# Substitutions in a minibinder against the thioesterase PaaI

The target, acyl-coenzyme A thioesterase PaaI from Bacillales (possibly a single domain): MKQIPDEKSLHLQHYKQICEKLADDPFARFLGIRLVDLGPGTATAEVEVDGRLLNAHGTTHGAVIFALADVVFAAASNSYGKVSVALSMNIGFLAASGFGARLRATAIEEKKGNRTAWYRITVESDTEVVALLDALAYRKSEYIIPIEE

The starting minibinder, 63 residues long: QYRLRFESRGVLEQLSPDDRREFARLYEEAKAAGELDEETRRRMTAILVRNGFAEDSAEWIFE

Modelled complex:
Amino acid sequence: MKQIPDEKSLHLQHYKQICEKLADDPFARFLGIRLVDLGPGTATAEVEVDGRLLNAHGTTHGAVIFALADVVFAAASNSYGKVSVALSMNIGFLAASGFGARLRATAIEEKKGNRTAWYRITVESDTEVVALLDALAYRKSEYIIPIEE
Amino acid sequence: QYRLRFESRGVLEQLSPDDRREFARLYEEAKAAGELDEETRRRMTAILVRNGFAEDSAEWIFE
Repeated sequence: MKQIPDEKSLHLQHYKQICEKLADDPFARFLGIRLVDLGPGTATAEVEVDGRLLNAHGTTHGAVIFALADVVFAAASNSYGKVSVALSMNIGFLAASGFGARLRATAIEEKKGNRTAWYRITVESDTEVVALLDALAYRKSEYIIPIEE
Repeated sequence: QYRLRFESRGVLEQLSPDDRREFARLYEEAKAAGELDEETRRRMTAILVRNGFAEDSAEWIFE
């Protein structure tokens, strides 16, 4: 390995491989979560709430909202190709949603350092915010894809 | 038919302002036409490559 370009350049040079790796998520696929947009430190994903995703009260299960947020957090934090893992996630549930809701989550990088990065995730149903998250990632030196010159 | 793997917002934000406008114009033309002809695909791919995408990544975005 002779040289590693800056992180935005790595993202662009390996965009296909990064997208393919991040979309290979069996749990997300099981829930019907789809990654729909990816940028350096940003990601968007969606899920449609069906009957399998409801809690005992007939509203969207909080675990589903968290899983959708986790998918975009993982995508955004790993978007540079570096392995990144969650250190903490804090969720506030702000509104209910139910059967047939189309949920959309967006992760935005607020701060990135060498070892840690901070993200904000918003989960929306149509135009209403149903959850907000703050998440801290630990950034490892390994890569999720092969990196060569 | 027009076909993009991802929504274009993350990709468009990586382009220079002039290239972003040109890419968006070509995309809207293809969307309106219901197809992405080879010449338009080539032009959009070239925009992505000159803005830093690897060629295989740029081509992959279209299918």

The site had a helical side, including the target's Leu12, Gln13, Tyr15, Lys16, Cys19 and Glu20, and a strand side, running from Leu35 to Gly39 with Thr42, Glu46 and Arg104 nearby. The binder's Phe6, Glu7 and Gly10 faced mainly the strands, while its loop at positions 52 to 54 and its fourth helix faced the helical side.

All structures and binding outcomes here are computer predictions, not measurements. Each mutant was made from the best design so far, the incumbent, and compared with it. Substitutions were always in the binder, and they came in pairs, so their separate effects can only be inferred.

## 1. Val11 to Ile, Ala54 to Pro

With Val11 changed to Ile and Ala54 to Pro, the mutant ranked worse than the starting design. Val11, in the first helix, had packed against the target's Tyr15, and Ala54, in the loop, against Gln13. The mutant could not be placed reliably, so its contacts were unknown. Isoleucine may have crowded Tyr15, or proline may have constrained the loop unfavorably.

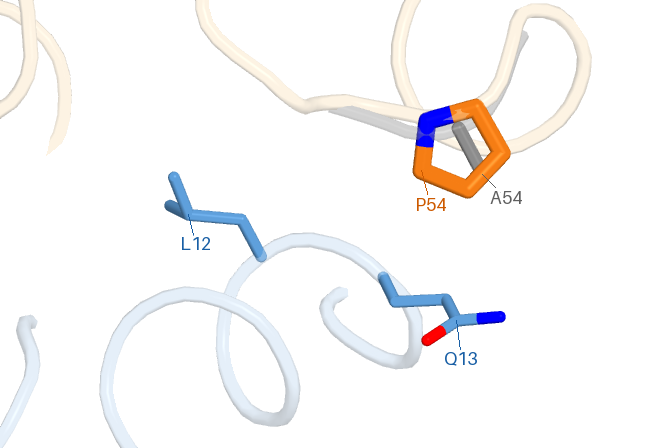
Ala54 to Pro beside Leu12 and Gln13, with the old side chain in gray, the new one in orange and target residues in blue. Here and below, any dashes link polar atoms that lie close in one sampled model; the text follows the consensus of the predictions, so the two can differ.

## 2. Trp60 to Gln, Ile61 to Val

Changing Trp60 to Gln and Ile61 to Val was predicted to impair binding severely. From the fourth helix, Trp60 had lain against the target's Tyr15, Lys16, Cys19 and Glu20 and hydrogen-bonded to Glu20, while Ile61 packed on Tyr15. No dependable model of the complex emerged. Glutamine can donate a hydrogen bond but lacks the broad indole face, and valine is shorter than isoleucine, so the pair probably gave up too much packing.

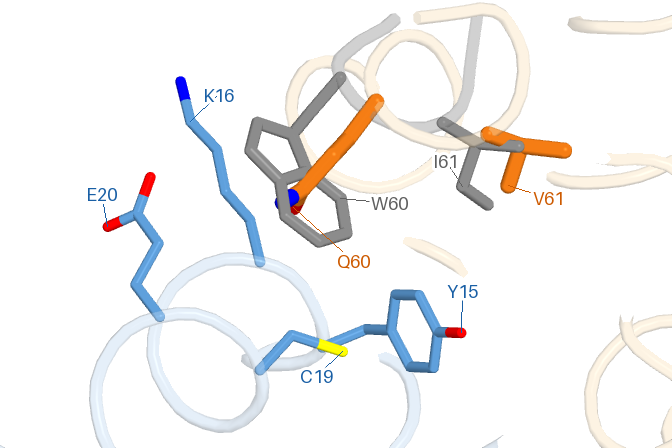
Trp60 to Gln and Ile61 to Val, with the target's Tyr15, Lys16, Cys19 and Glu20.

## 3. Gly52 to Tyr, Ala54 to Gln

The mutant carrying Gly52 to Tyr and Ala54 to Gln ranked far worse, and its position on the target was uncertain. Both original loop residues had met the target's Gln13, Gly52 through a backbone hydrogen bond and Ala54 through packing. Such a close approach may leave little room for large side chains. Glycine also permits backbone angles that tyrosine adopts poorly.

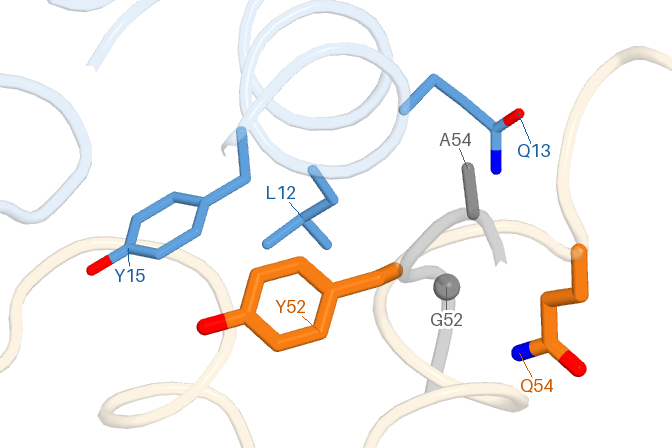
Gly52 to Tyr and Ala54 to Gln, laid onto the earlier design's pose near the target's Leu12, Gln13 and Tyr15.

## 4. Ala54 to Pro, Ser57 to Ala

Pairing Ala54 to Pro with Ser57 to Ala greatly impaired predicted binding. Ser57, in the fourth helix, had packed on the target's Tyr15 and hydrogen-bonded to the backbone of Tyr15 and Lys16. Alanine has no hydroxyl to do that. This loss plausibly added to any cost of proline beside Gln13, although the model was too uncertain to show it.

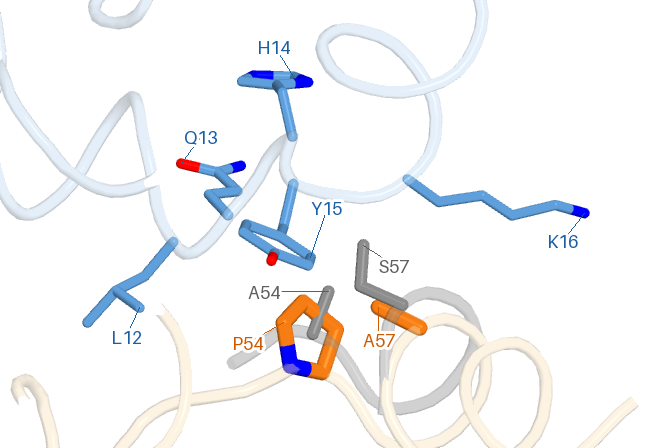
Ser57 to Ala and Ala54 to Pro, alongside target residues Leu12 through Lys16.

## 5. Gly10 to Trp, Phe53 to Tyr

Gly10 to Trp together with Phe53 to Tyr ranked better, and this mutant became the incumbent. Gly10, in the first helix, had offered only a backbone hydrogen bond to the target's Asp37. Tryptophan kept it, spread across Asp37, Leu38, Gly39, Thr42 and Thr106, and hydrogen-bonded to Thr44. Tyr53 packed on the target's Leu12 and Tyr15 just as phenylalanine had. The added coverage of the strands may have helped, but a contribution from the tyrosine could not be excluded.

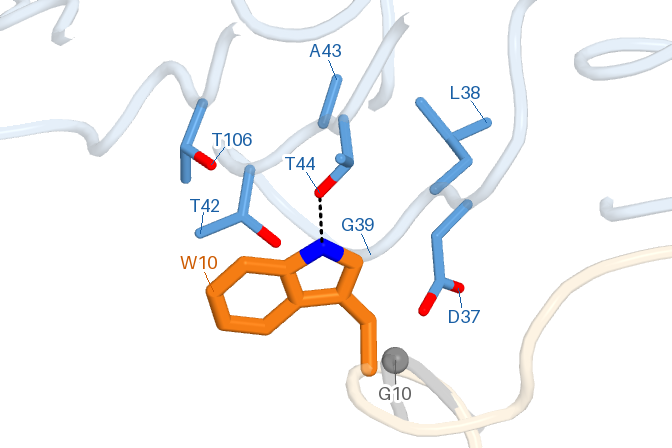
Gly10 to Trp, with the target's Asp37, Leu38, Gly39, Thr42, Thr44 and Thr106.

## 6. Tyr53 to Phe, Ala54 to Pro

Reverting Tyr53 to Phe while changing Ala54 to Pro was predicted to impair binding. Phe53 still packed on the target's Leu12 and Tyr15, and Pro54 on Gln13. However, the incumbent's Ala54 also made a backbone-to-backbone hydrogen bond with Leu12, and this disappeared, consistent with proline having no amide hydrogen.

The binder's Trp10 also lost its bond to Asp37 and picked up the target's His11, Leu12 and Tyr15, while Phe6 stopped packing on Asp37. That suggested a rearrangement reaching well beyond the loop.

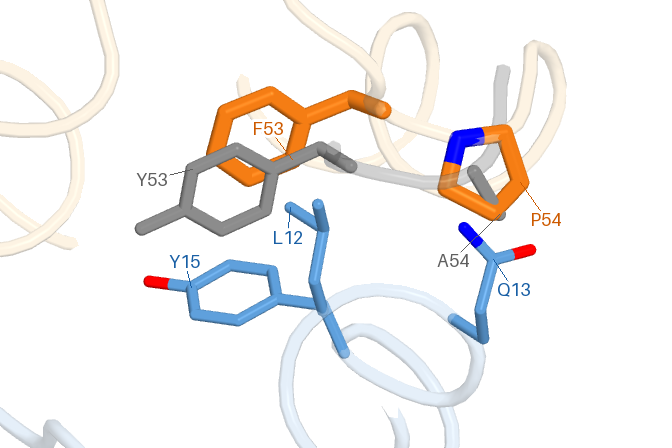
Tyr53 to Phe and Ala54 to Pro, with the target's Leu12, Gln13 and Tyr15.

## 7. Trp10 to Gln, Ile61 to Phe

Predicted binding improved with Trp10 to Gln and Ile61 to Phe, and both were carried forward alongside Tyr53. Gln10 retained the backbone bond to the target's Asp37 and the packing from Asp37 to Gly39 and on Thr42, but no longer reached Thr44 or Thr106. The binder's Arg9 also lost a backbone bond to Asp37.

These losses did not explain the gain. Phe61 met the target's Tyr15, as isoleucine had, and an aromatic ring may simply have fitted that neighbor better.

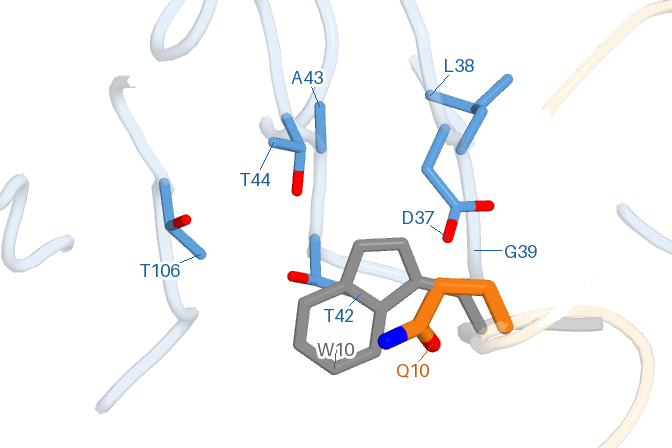
Trp10 to Gln, with the target's Asp37, Leu38, Gly39, Thr42, Thr44 and Thr106.

## 8. Tyr53 to Asn, Phe61 to Trp

Substituting Tyr53 to Asn and Phe61 to Trp gave a mutant that ranked much worse and had no trustworthy placement. Both original rings had packed against the target's Tyr15, with Tyr53 also covering Leu12. Small, polar asparagine is a poor match for that largely hydrophobic surface, and tryptophan may have been too bulky at position 61. Either could have been responsible.

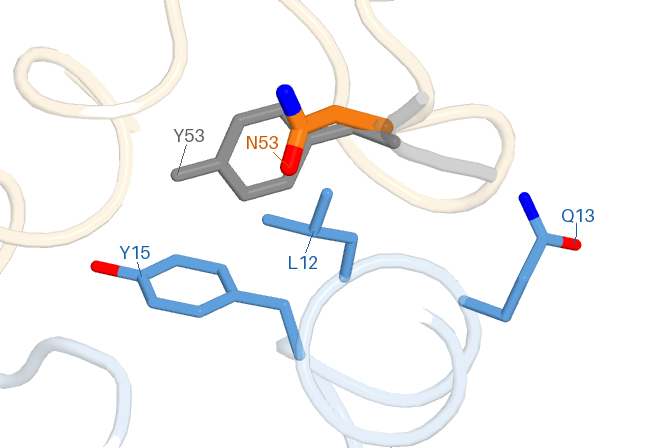
Tyr53 to Asn, laid onto the earlier design's pose beside the target's Leu12, Gln13 and Tyr15.

## 9. Glu7 to Trp, Gln10 to Asn

The combination of Glu7 to Trp and Gln10 to Asn was predicted to impair binding sharply. Glu7, in a loop, had paired its backbone with the target's Val36, packed on Val36 and Asp37, and formed a salt bridge with Arg104. Trp7 made no lasting contact at all. Asn10 hydrogen-bonded to Asp37 and packed along Asp37 to Gly39, but fell short of Thr42.

The binder's Ser8 gained a bond to Asp37, yet Phe6 lost the target's Leu35 and Leu38, and Ala54 lost its bond with Leu12. Removing the glutamate probably loosened the whole strand-side attachment.

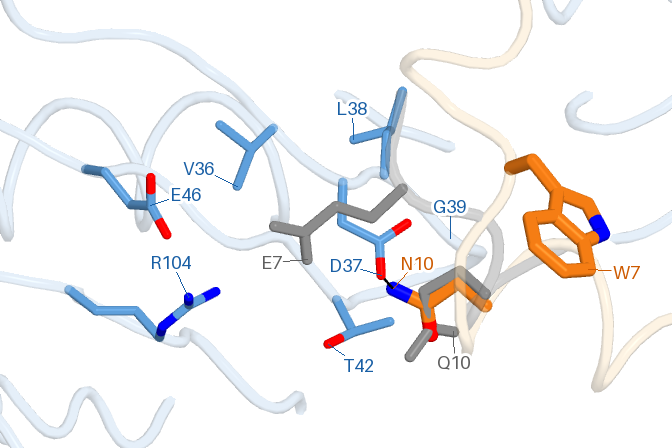
Gln10 to Asn and Glu7 to Trp, with the target's Val36 through Gly39, Thr42, Glu46 and Arg104.

## 10. Gln10 to Ala, Phe61 to Tyr

A mutant with Gln10 to Ala and Phe61 to Tyr ranked better and took over as the incumbent. Ala10 gave up glutamine's packing and kept only the backbone bond to the target's Asp37, so extensive side-chain contact there appeared dispensable. Tyr61 stayed against the target's Tyr15, which the binder's Val11 now packed on as well. Alanine's preference for helices may have steadied the first helix, but the contacts did not reveal which substitution helped.

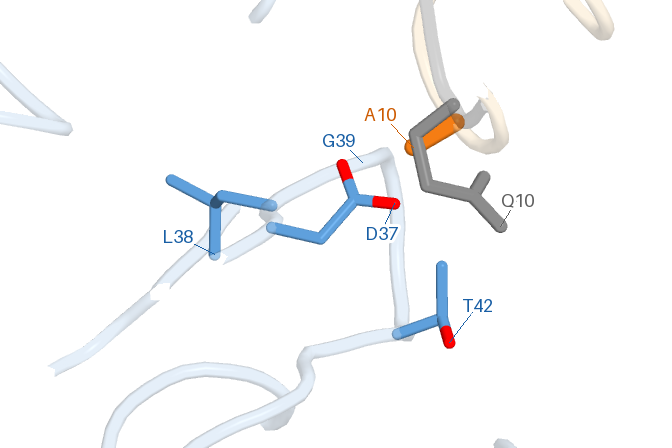
Gln10 to Ala, with the target's Asp37, Leu38, Gly39 and Thr42.

## 11. Tyr53 to Phe, Ser57 to Lys

Tyr53 to Phe combined with Ser57 to Lys ranked far worse, with no convincing bound arrangement. Phenylalanine had already been seen to pack on the target's Leu12 and Tyr15, which made position 57 the likelier cause. Serine had fitted against Tyr15 and Lys16 and bonded to their backbone. A long lysine would struggle to reproduce that geometry and would bring a positive charge near the target's Lys16.

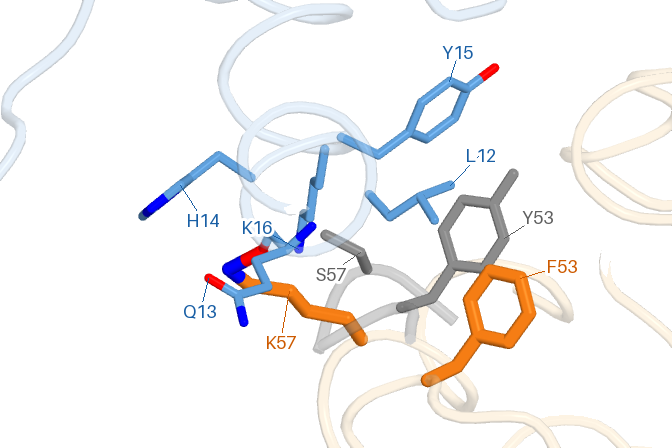
Ser57 to Lys and Tyr53 to Phe, alongside target residues Leu12 through Lys16.

## 12. Ala10 to Lys, Asn51 to Trp

Predicted binding was badly impaired by Ala10 to Lys with Asn51 to Trp. Ala10 had supplied the backbone bond to the target's Asp37, while Asn51, in the third helix, only grazed Leu12. The mutant's placement was unreliable, leaving the result unexplained. Size alone at position 10 seemed an unlikely cause, since tryptophan and glutamine had fitted. Lysine's charge or the new bulk at position 51 remained possibilities.

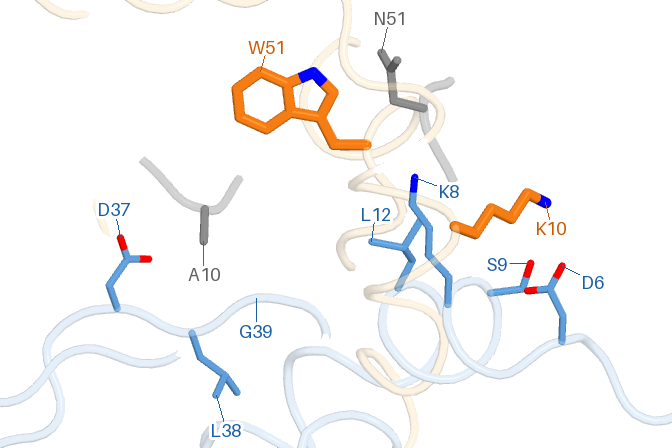
Ala10 to Lys and Asn51 to Trp, laid onto the earlier design's pose near the target's Lys8, Leu12 and Asp37 through Gly39.

## 13. Phe6 to Tyr, Glu7 to Asp

With Phe6 to Tyr and Glu7 to Asp, the design ranked worse. Tyr6 kept phenylalanine's loop contacts with the target's Cys19 and Leu35 through Leu38. Asp7 preserved the backbone pairing with Val36 and the salt bridge to Arg104. It no longer sat near Glu46, a like charge, but it also stopped packing on Val36. That lost packing, or a hydroxyl introduced among mostly nonpolar neighbors, might account for the decline.

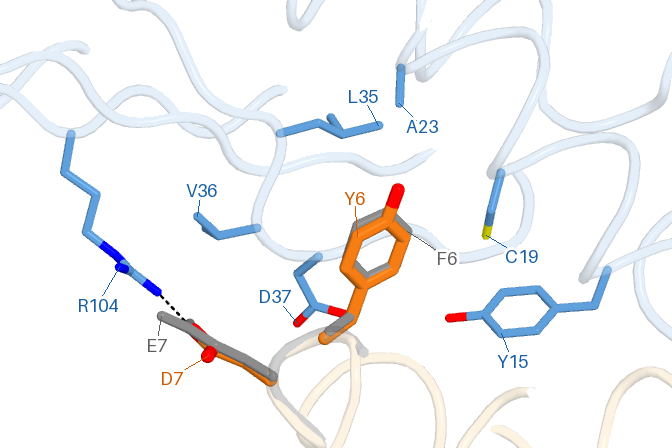
Phe6 to Tyr and Glu7 to Asp, with the target's Cys19, Leu35, Val36, Asp37 and Arg104.

## 14. Glu7 to Lys, Tyr53 to Met

Introducing Glu7 to Lys and Tyr53 to Met was predicted to impair binding greatly. Lysine might seem suited to the target's nearby Asp37 and Glu46, yet it merely brushed Val36, and both the backbone pairing and the Arg104 salt bridge were gone. Met53 held on to the target's Tyr15 but lost Leu12.

The binder's Phe6 traded Leu35 and Leu38 for Tyr15, and Gly52 lost its bond to Gln13. Both sides of the interface had deteriorated, so the charge reversal may not have acted alone.

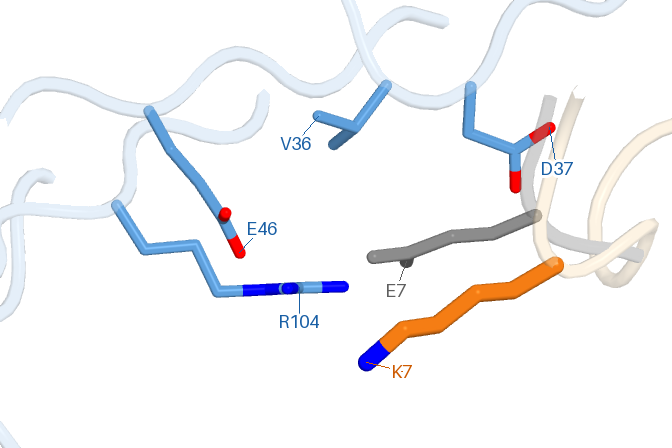
Glu7 to Lys, with the target's Val36, Asp37, Glu46 and Arg104.

## 15. Phe6 to Val, Ala10 to Leu

The mutant with Phe6 to Val and Ala10 to Leu ranked much worse. Val6 had no consistent contact where phenylalanine had spanned the target's Cys19 and Leu35 through Leu38, and neighboring Glu7 lost its backbone bond and packing with Val36. Leu10 kept the Asp37 bond and added packing on Asp37 to Gly39 and Thr42. The binder's Leu4 also reached Val36 and Asp37, and Ser8 bonded to Asp37. These gains apparently could not replace a ring that had helped hold the loop against the strand.

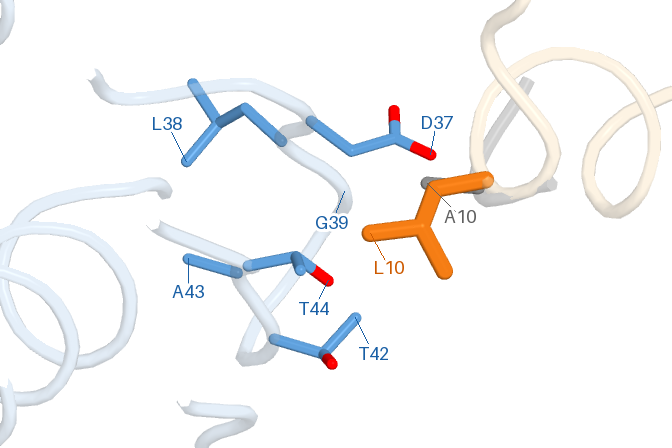
Ala10 to Leu, with the target's Asp37, Leu38, Gly39 and Thr42.

## 16. Ala10 to Ile, Tyr61 to Glu

Ala10 to Ile plus Tyr61 to Glu ranked far worse, and the complex could not be modelled with confidence. Glutamate put a charge where isoleucine, phenylalanine and tyrosine had each packed on the target's Tyr15, probably a poor exchange. At position 10, branching close to the backbone may also have disturbed the helix or its bond to Asp37.

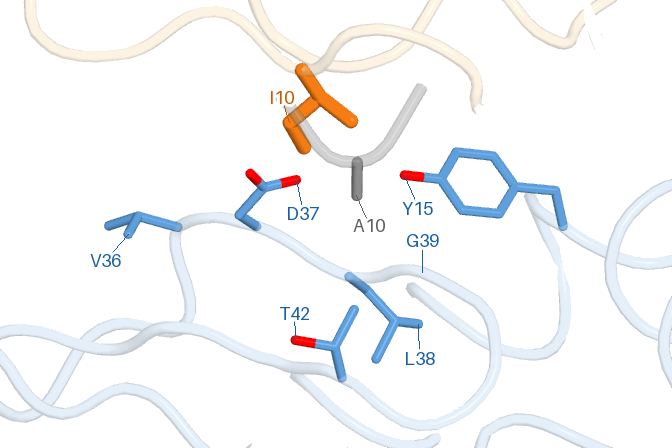
Ala10 to Ile, laid onto the earlier design's pose near the target's Tyr15, Val36 through Gly39 and Thr42.

## The best design and what the target wants

Mutant 10 was the best overall, carrying Gly10 to Ala, Phe53 to Tyr and Ile61 to Tyr relative to the start. It ranked far better than the starting design, and its interface was predicted with confidence.

Its sequence: QYRLRFESRAVLEQLSPDDRREFARLYEEAKAAGELDEETRRRMTAILVRNGYAEDSAEWYFE

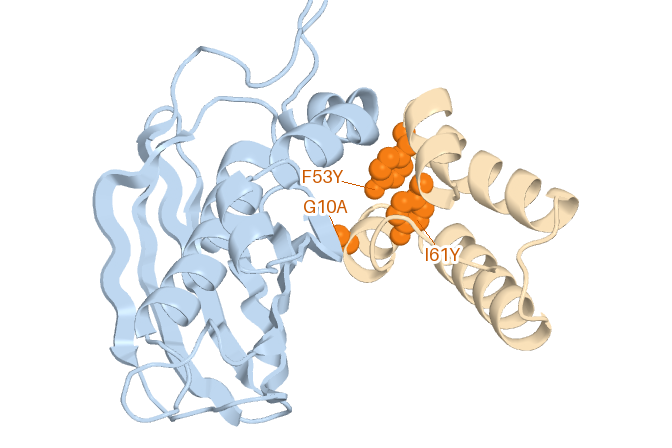
The whole final complex, with the target in pale blue, the binder in pale orange and side chains that differ from the start as orange spheres.

On the strand side, the predictions favor phenylalanine at binder position 6, against the target's Cys19 and Leu35 through Leu38. They favor glutamate at 7, pairing its backbone with Val36 and its charge with Arg104 despite the nearby acidic residues. Position 10 accepted several sizes, and every improved design kept its backbone bond to Asp37. Alanine was enough.

On the helical side, the predictions favor surrounding the target's Tyr15 with the binder's Val11, Tyr53, Trp60 and Tyr61, with Tyr53 also covering Leu12 and Trp60 bonding to Glu20. They favor small residues where the chains come close: Gly52 at Gln13, Ala54 at Leu12 and Gln13, and Ser57 at the backbone of Tyr15 and Lys16.

The changes to avoid, with the caveat that none was tested alone, are proline at 54, bulk at 52, 54 or 57, and loss of the serine hydroxyl at 57. The predictions also argue against removing the acid at 7, replacing the rings at 6, 53 or 60 with nonaromatic side chains, and placing a negative charge at 61.